# A minibinder at the helical surface of a bacterial phosphatase

A protein surface that mixes exposed nonpolar side chains with charged ones poses a chemical problem: covering the first releases water favorably, while covering the second is costly unless they find new partners. The target here, a bacterial phosphotyrosine protein phosphatase I domain-containing protein, offered such a surface along a helix and its neighboring loops.

Target sequence: MGHARRLKKVLFVCVGNTCRSQMAEGFANCFGKGKIEARSAGTSAAGIVNSYTIDAMKEIGIDISGHASDQLTREEIEWADIVVTLGCASADTLCPASFDGKKYDWKVPDPLGRPWGFMQMVRDSIGERVRGLIDDEG

Starting 65-residue minibinder: DLSAAEYFAEEAAREGVETYEEFRRALAEYARSSEDFREEFPGFDDSDEPMIRVMYEYYQRYLAQ

A model of the two together, with the target as the first chain:
Amino acid sequence: MGHARRLKKVLFVCVGNTCRSQMAEGFANCFGKGKIEARSAGTSAAGIVNSYTIDAMKEIGIDISGHASDQLTREEIEWADIVVTLGCASADTLCPASFDGKKYDWKVPDPLGRPWGFMQMVRDSIGERVRGLIDDEG
Amino acid sequence: DLSAAEYFAEEAAREGVETYEEFRRALAEYARSSEDFREEFPGFDDSDEPMIRVMYEYYQRYLAQ
């Protein structure tokens, strides 16, 4: 190839970093291997990845049991080429004016505390959105 | 203790909804009329293809049981 291939760096952000953005990170690192590198953070991190999130991802063969719930920092935003929000403040609000990467806001409902079928629907919709992102950016 | 989306799938089965297009139309009508659904999916409309397809796949699995 005539140029160096560099993985696109994607940061997924939700409020707690305990469900939606964790699912997105899991999907992205699984489906985007060789094309993207993903991280996730929360605008108000819960400090723990919810066990139902881990179970939901395990049900479809993706192991996120080693993930941590982390507070969003400026350093994480500066690391990213692409910032994606999942039901929190918009990426325009979260990113400093100096951020020159791509920004997406995904309307994704919070599945925690809801029936398992709802959790599965939200999980799978995040998976579909991540596949589309990889196709567009990979 | 079903979500509004799960209740919709059960009602669609009861009404004999068969095709994706029938499901999509019925879901769009339900989203306009159900406050519970709108609370579960704020800002949902019939352009949300990823979520609509996921709901239809859930519906197909529901029918297969």

The structures and binding effects described here, however plausible, are predictions and were not measured. Each round made one change to the running best.

## Binder helix 3 and the following loop

In round 1, the E39D variant was predicted to bind on par with the running best, then the starting design. Neither glutamate nor the shorter aspartate kept a steady target contact from this helix 3 position, so the shortening presumably had little to disturb. The change was not kept.

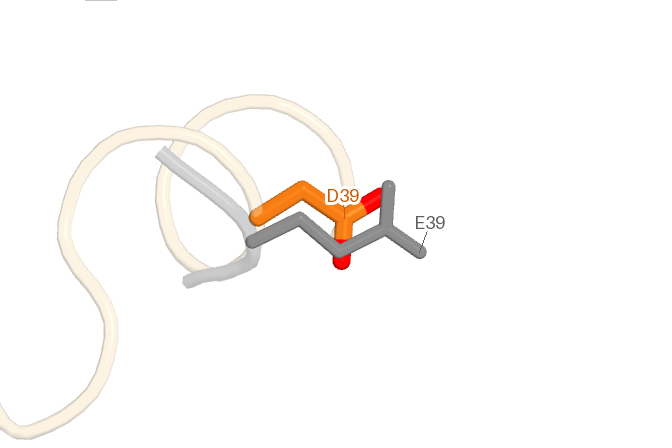
E39D, with the old side chain gray and the new one orange; target residues, blue in the close-ups, are too distant to be drawn here. Throughout, dashed lines are the polar contacts of just the one model drawn; the text counts only contacts that most of the models share.

In round 2, F41V was predicted to be highly beneficial relative to the running best. This loop phenylalanine had rested against the target's P109 and F118, whereas valine touched only F118. Elsewhere, binder A5 gained contact with target F118, and binder P50 replaced M51 against target S125. The binder may have settled differently, although these contacts did not clearly explain so large a gain. F41V was carried forward.

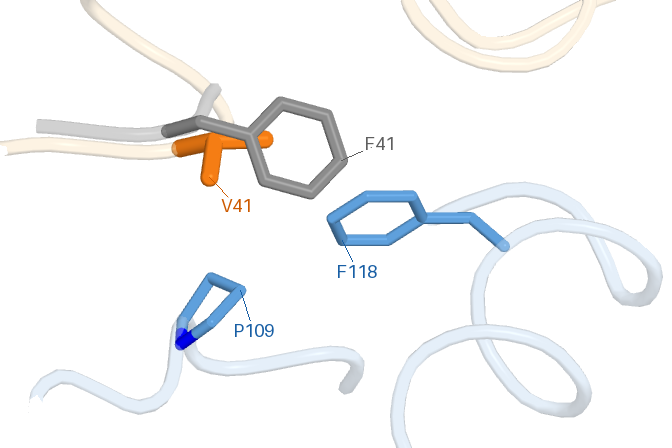
F41V beside the target's P109 and F118.

## Around binder helices 4 and 1

Introducing P50L in round 3 gave far looser predicted binding. At the start of helix 4, proline had lain against the target's S125 and R129; with leucine, the binder could not be placed reliably. Proline's compact ring restricts the backbone and may have set the geometry of this corner. P50 stayed.

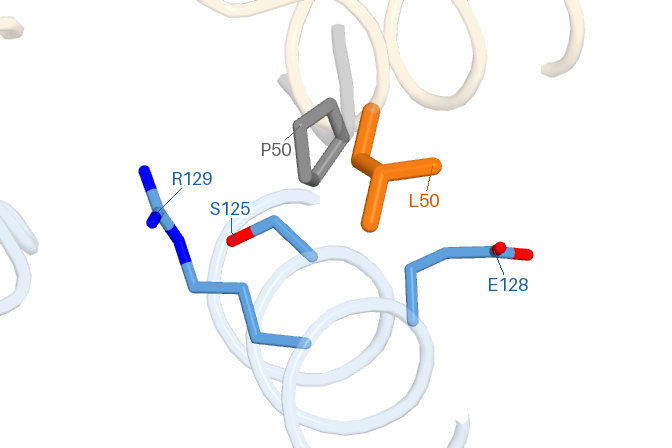
P50L, laid onto the earlier design's pose, with the target's S125, E128 and R129.

The D1V variant of round 4 was expected to bind more weakly than the running best and was dropped. Both aspartate and valine merely grazed the target's P115 from the binder's N-terminus, so the contacts left the loss unexplained.

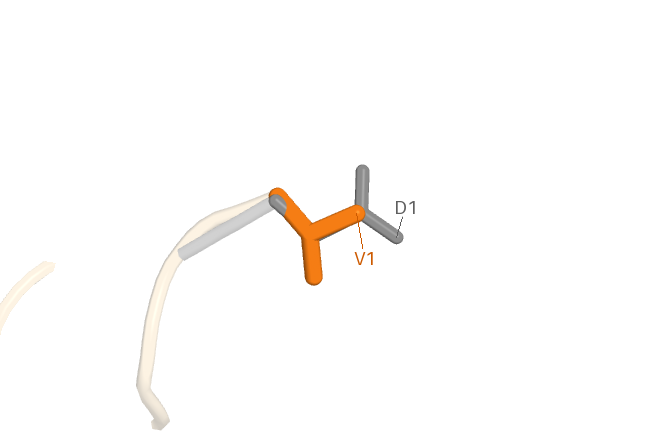
D1V, with no target residue near enough to draw.

In round 5, D48W was computed to be highly detrimental to binding. The aspartate, in the loop before helix 4, had formed a salt bridge with the target's R129, and the variant had no dependable bound arrangement. Removing the charge and adding a bulky ring could each have contributed. D48 remained.

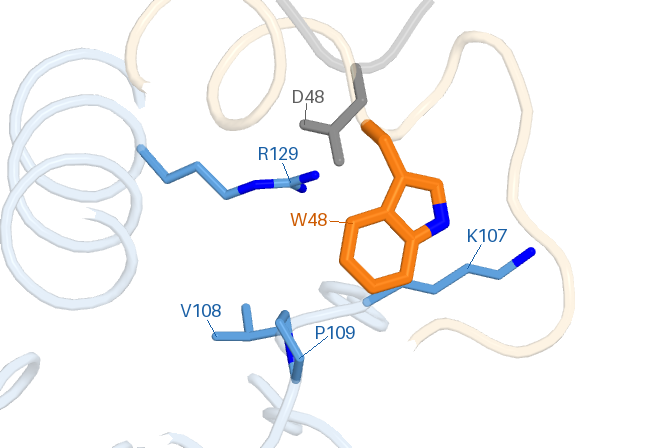
D48W with the target's K107, V108, P109 and R129.

Introducing A9I in round 6 gave tighter predicted binding. Alanine on helix 1 had made no lasting contact, but isoleucine reached the target's M121, plausibly covering more of that nonpolar side chain. Binder Y58 also gained contacts with target Q120 and D124, including a hydrogen bond to the latter, while binder A5 left target M121 and binder P50 left target S125. A9I joined F41V in the running best.

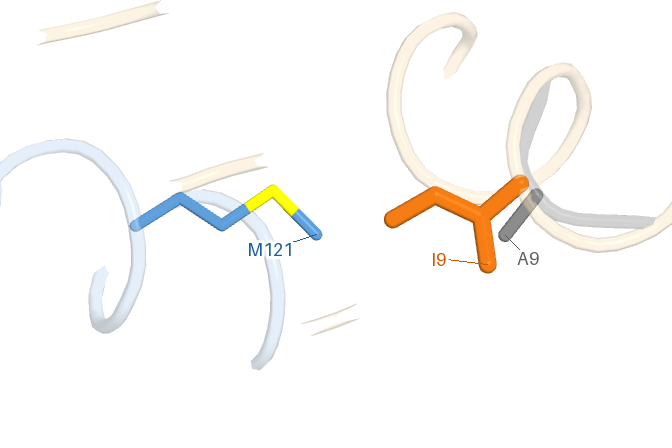
A9I beside the target's M121.

## Binder helices 2 and 3 and the target's R114 loop

The E40H variant of round 7 was predicted to bind far more weakly than the running best. From helix 3, glutamate had leaned on the target's R114 and F118 and paired with the arginine's charge. Histidine yielded no trustworthy complex, perhaps because a mostly neutral ring could supply neither the charge nor the flexible reach. E40 was retained.

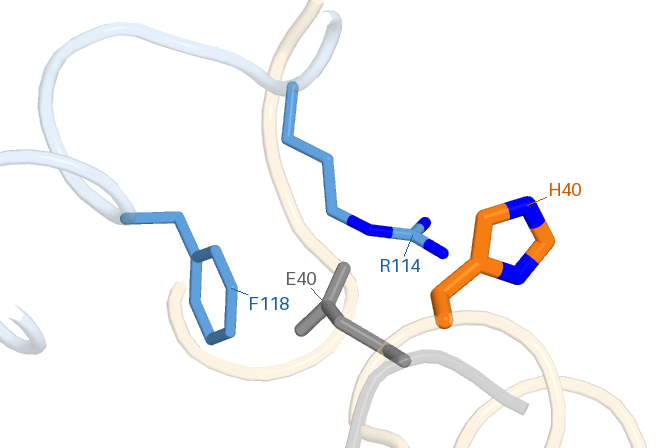
E40H, overlaid on the earlier design's pose, with the target's R114 and F118.

In round 8, S33E was modelled as roughly neutral for binding and was not adopted. Neither residue engaged the target steadily from helix 2. Elsewhere, binder D48 switched its salt bridge from target R129 to K107, and target R114 traded its bridge with binder E40 for a hydrogen bond to the E39 backbone. These exchanges may have offset one another.

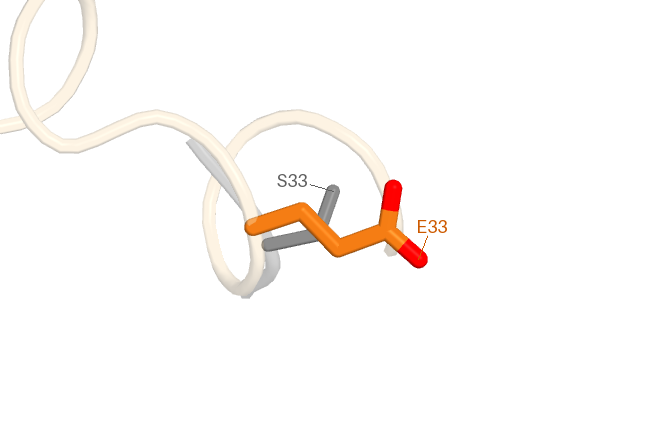
S33E, with no target residue close enough to show.

Introducing E39Q in round 9 left predicted binding about steady. Binder E39 by now brushed the target's R114, and glutamine did the same, suggesting that the charge here mattered little. The running best stood.

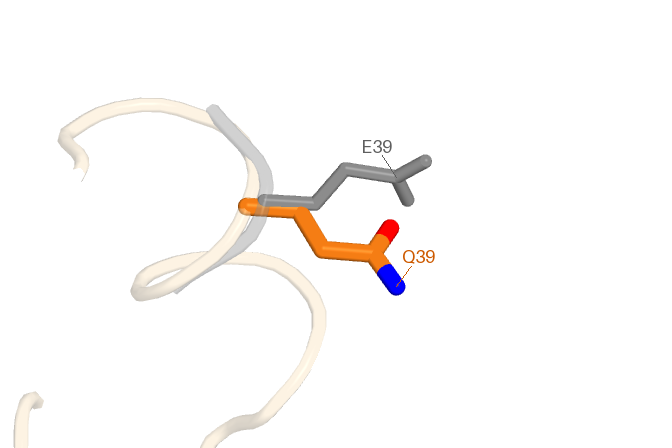
E39Q, with no target residue within drawing distance.

The E39Y variant of round 10 was expected to bind far more weakly and was set aside. Where glutamate had lightly touched the target's R114, tyrosine left the binder's placement uncertain. Since aspartate and glutamine had been tolerated, aromatic bulk was a likelier cause than lost charge.

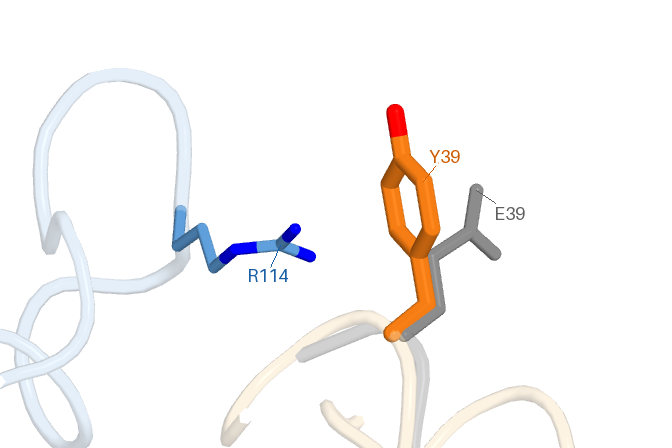
E39Y, superimposed on the earlier design's pose, with the target's R114.

In round 11, L2F was predicted to be about neutral and was not kept. Both side chains only skimmed the target's P115 from the N-terminal loop. The binder lost its E40 and D48 salt bridges and the I9 contact with target M121, but new hydrogen bonds from its E39 backbone and S47 may have compensated.

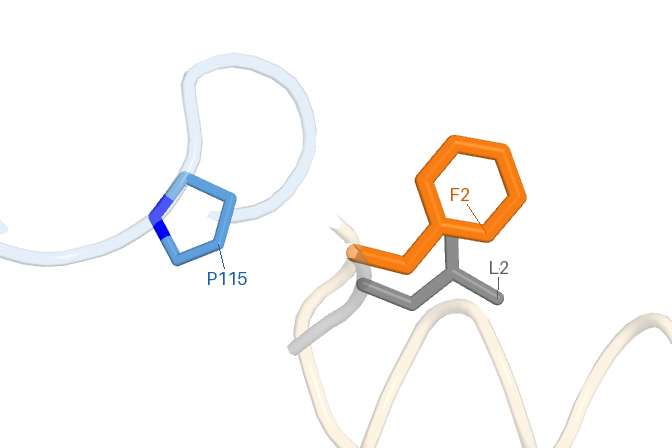
L2F beside the target's P115.

Introducing V41Y in round 12 also held predicted binding about steady, so valine stayed. Tyrosine kept this loop's contact with the target's F118 and added P109, much like the original phenylalanine. Small size alone was therefore a poor explanation for round 2. Tyrosine's hydroxyl or the presence of A9I might have mattered, but no variant separated these possibilities.

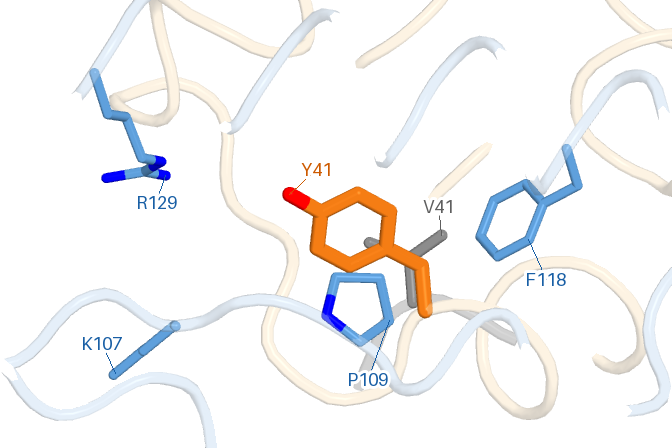
V41Y with the target's K107, P109, F118 and R129.

## Along the target's helix and its edge

The P50K variant of round 13 was predicted to bind far more weakly and was discarded. Proline had sat against the target's R129, while lysine gave no reliable binding geometry. Repulsion from the arginine was possible, but uncharged leucine had also fared badly, pointing to the loss of proline as the shared cause.

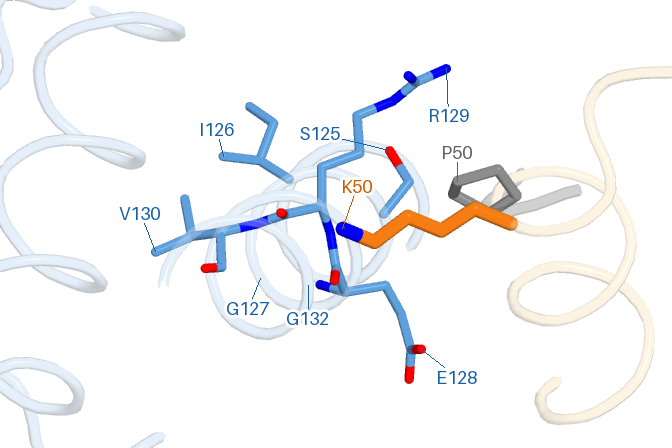
P50K, laid onto the earlier design's pose, with target residues including S125, E128 and R129.

In round 14, A5G was computed to be highly detrimental. Alanine on helix 1 had nestled against the target's F118; glycine only grazed M121, and binder I9 lost its own M121 contact. Removing the methyl group probably cost both nonpolar contact and helix stability, despite new contacts from binder M51 to target P109 and S125. A5 stayed.

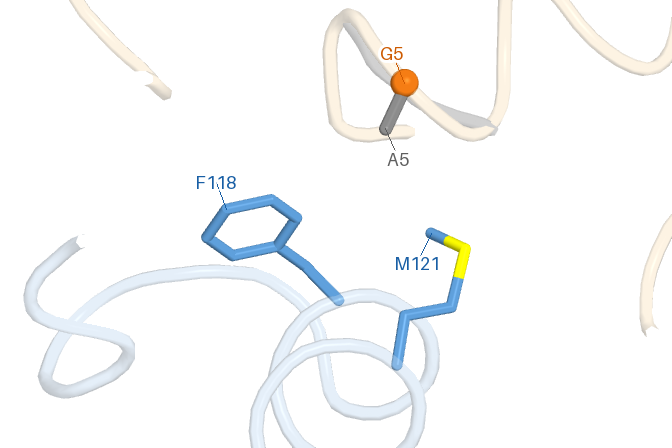
A5G with the target's F118 and M121.

Introducing D45T in round 15 left modelled binding about the same, and the change was not adopted. The loop aspartate had formed a salt bridge with the target's K107, whereas threonine held no steady contact. Surface ion pairs often contribute little because water competes for both partners, which may have applied here.

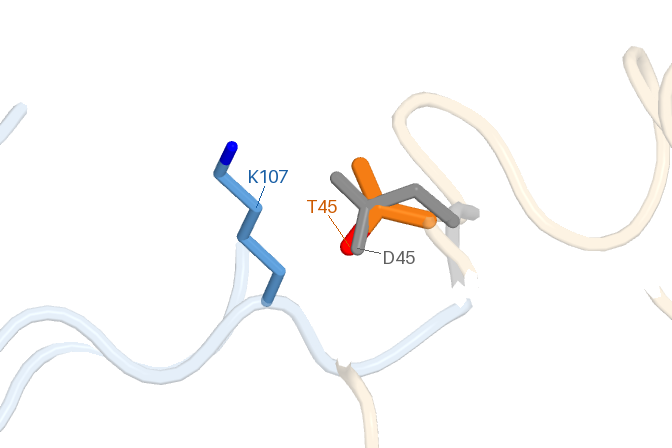
D45T beside the target's K107.

The M51I variant of round 16 was expected to bind far more weakly than the running best. Methionine on helix 4 had made only glancing contact with the target's F118, M121 and S125, yet isoleucine produced no convincing complex. Those light contacts did not explain the loss, although branching near the backbone might have disturbed the binder's own packing. M51 remained.

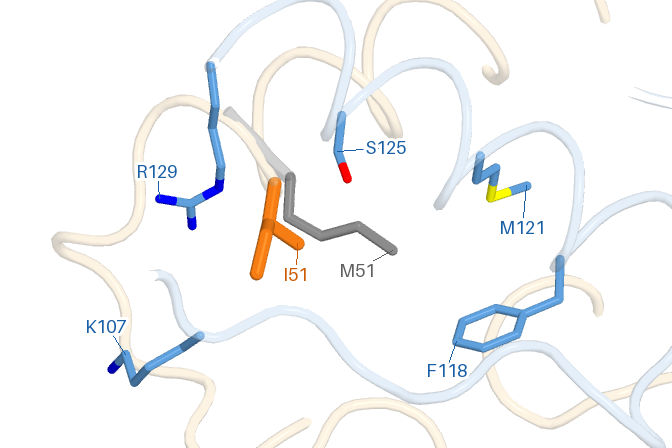
M51I, laid onto the earlier design's pose, with the target's K107, F118, M121, S125 and R129.

## The whole interface

The best design overall was F41V+A9I, predicted to bind far better than the start, with a confidently modelled interface.

Final sequence: DLSAAEYFIEEAAREGVETYEEFRRALAEYARSSEDFREEVPGFDDSDEPMIRVMYEYYQRYLAQ

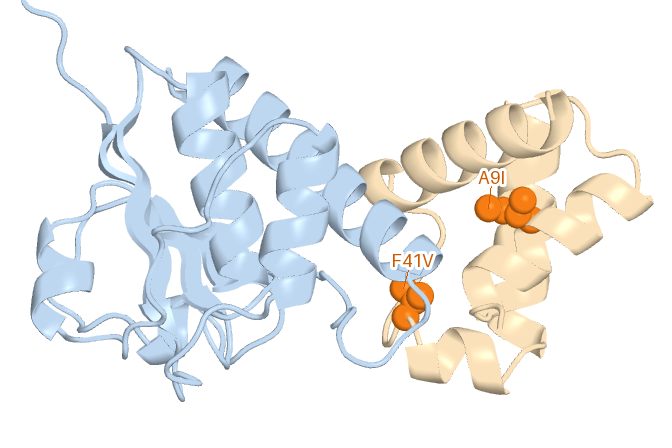
The final complex, with the target pale blue, the binder pale orange and the side chains changed by F41V+A9I as orange spheres.

The predictions favored nonpolar cover for the target's F118 and M121: alanine at binder position 5, isoleucine at 9 and valine at 41, where tyrosine did about as well. Binder V54 and Y58 extended that cover along the target's helix, though neither was varied.

Around this patch, they favored acidic binder residues at 40 and 48, facing the target's R114 and R129, together with proline at 50 and methionine at 51. Individual salt bridges appeared replaceable when other polar contacts formed, and the one from binder D45 appeared dispensable.

The binder changes to avoid, by these predictions, were glycine at 5, valine at 1, the aromatic replacements tried at 39, 40 and 48, leucine or lysine at 50, and isoleucine at 51.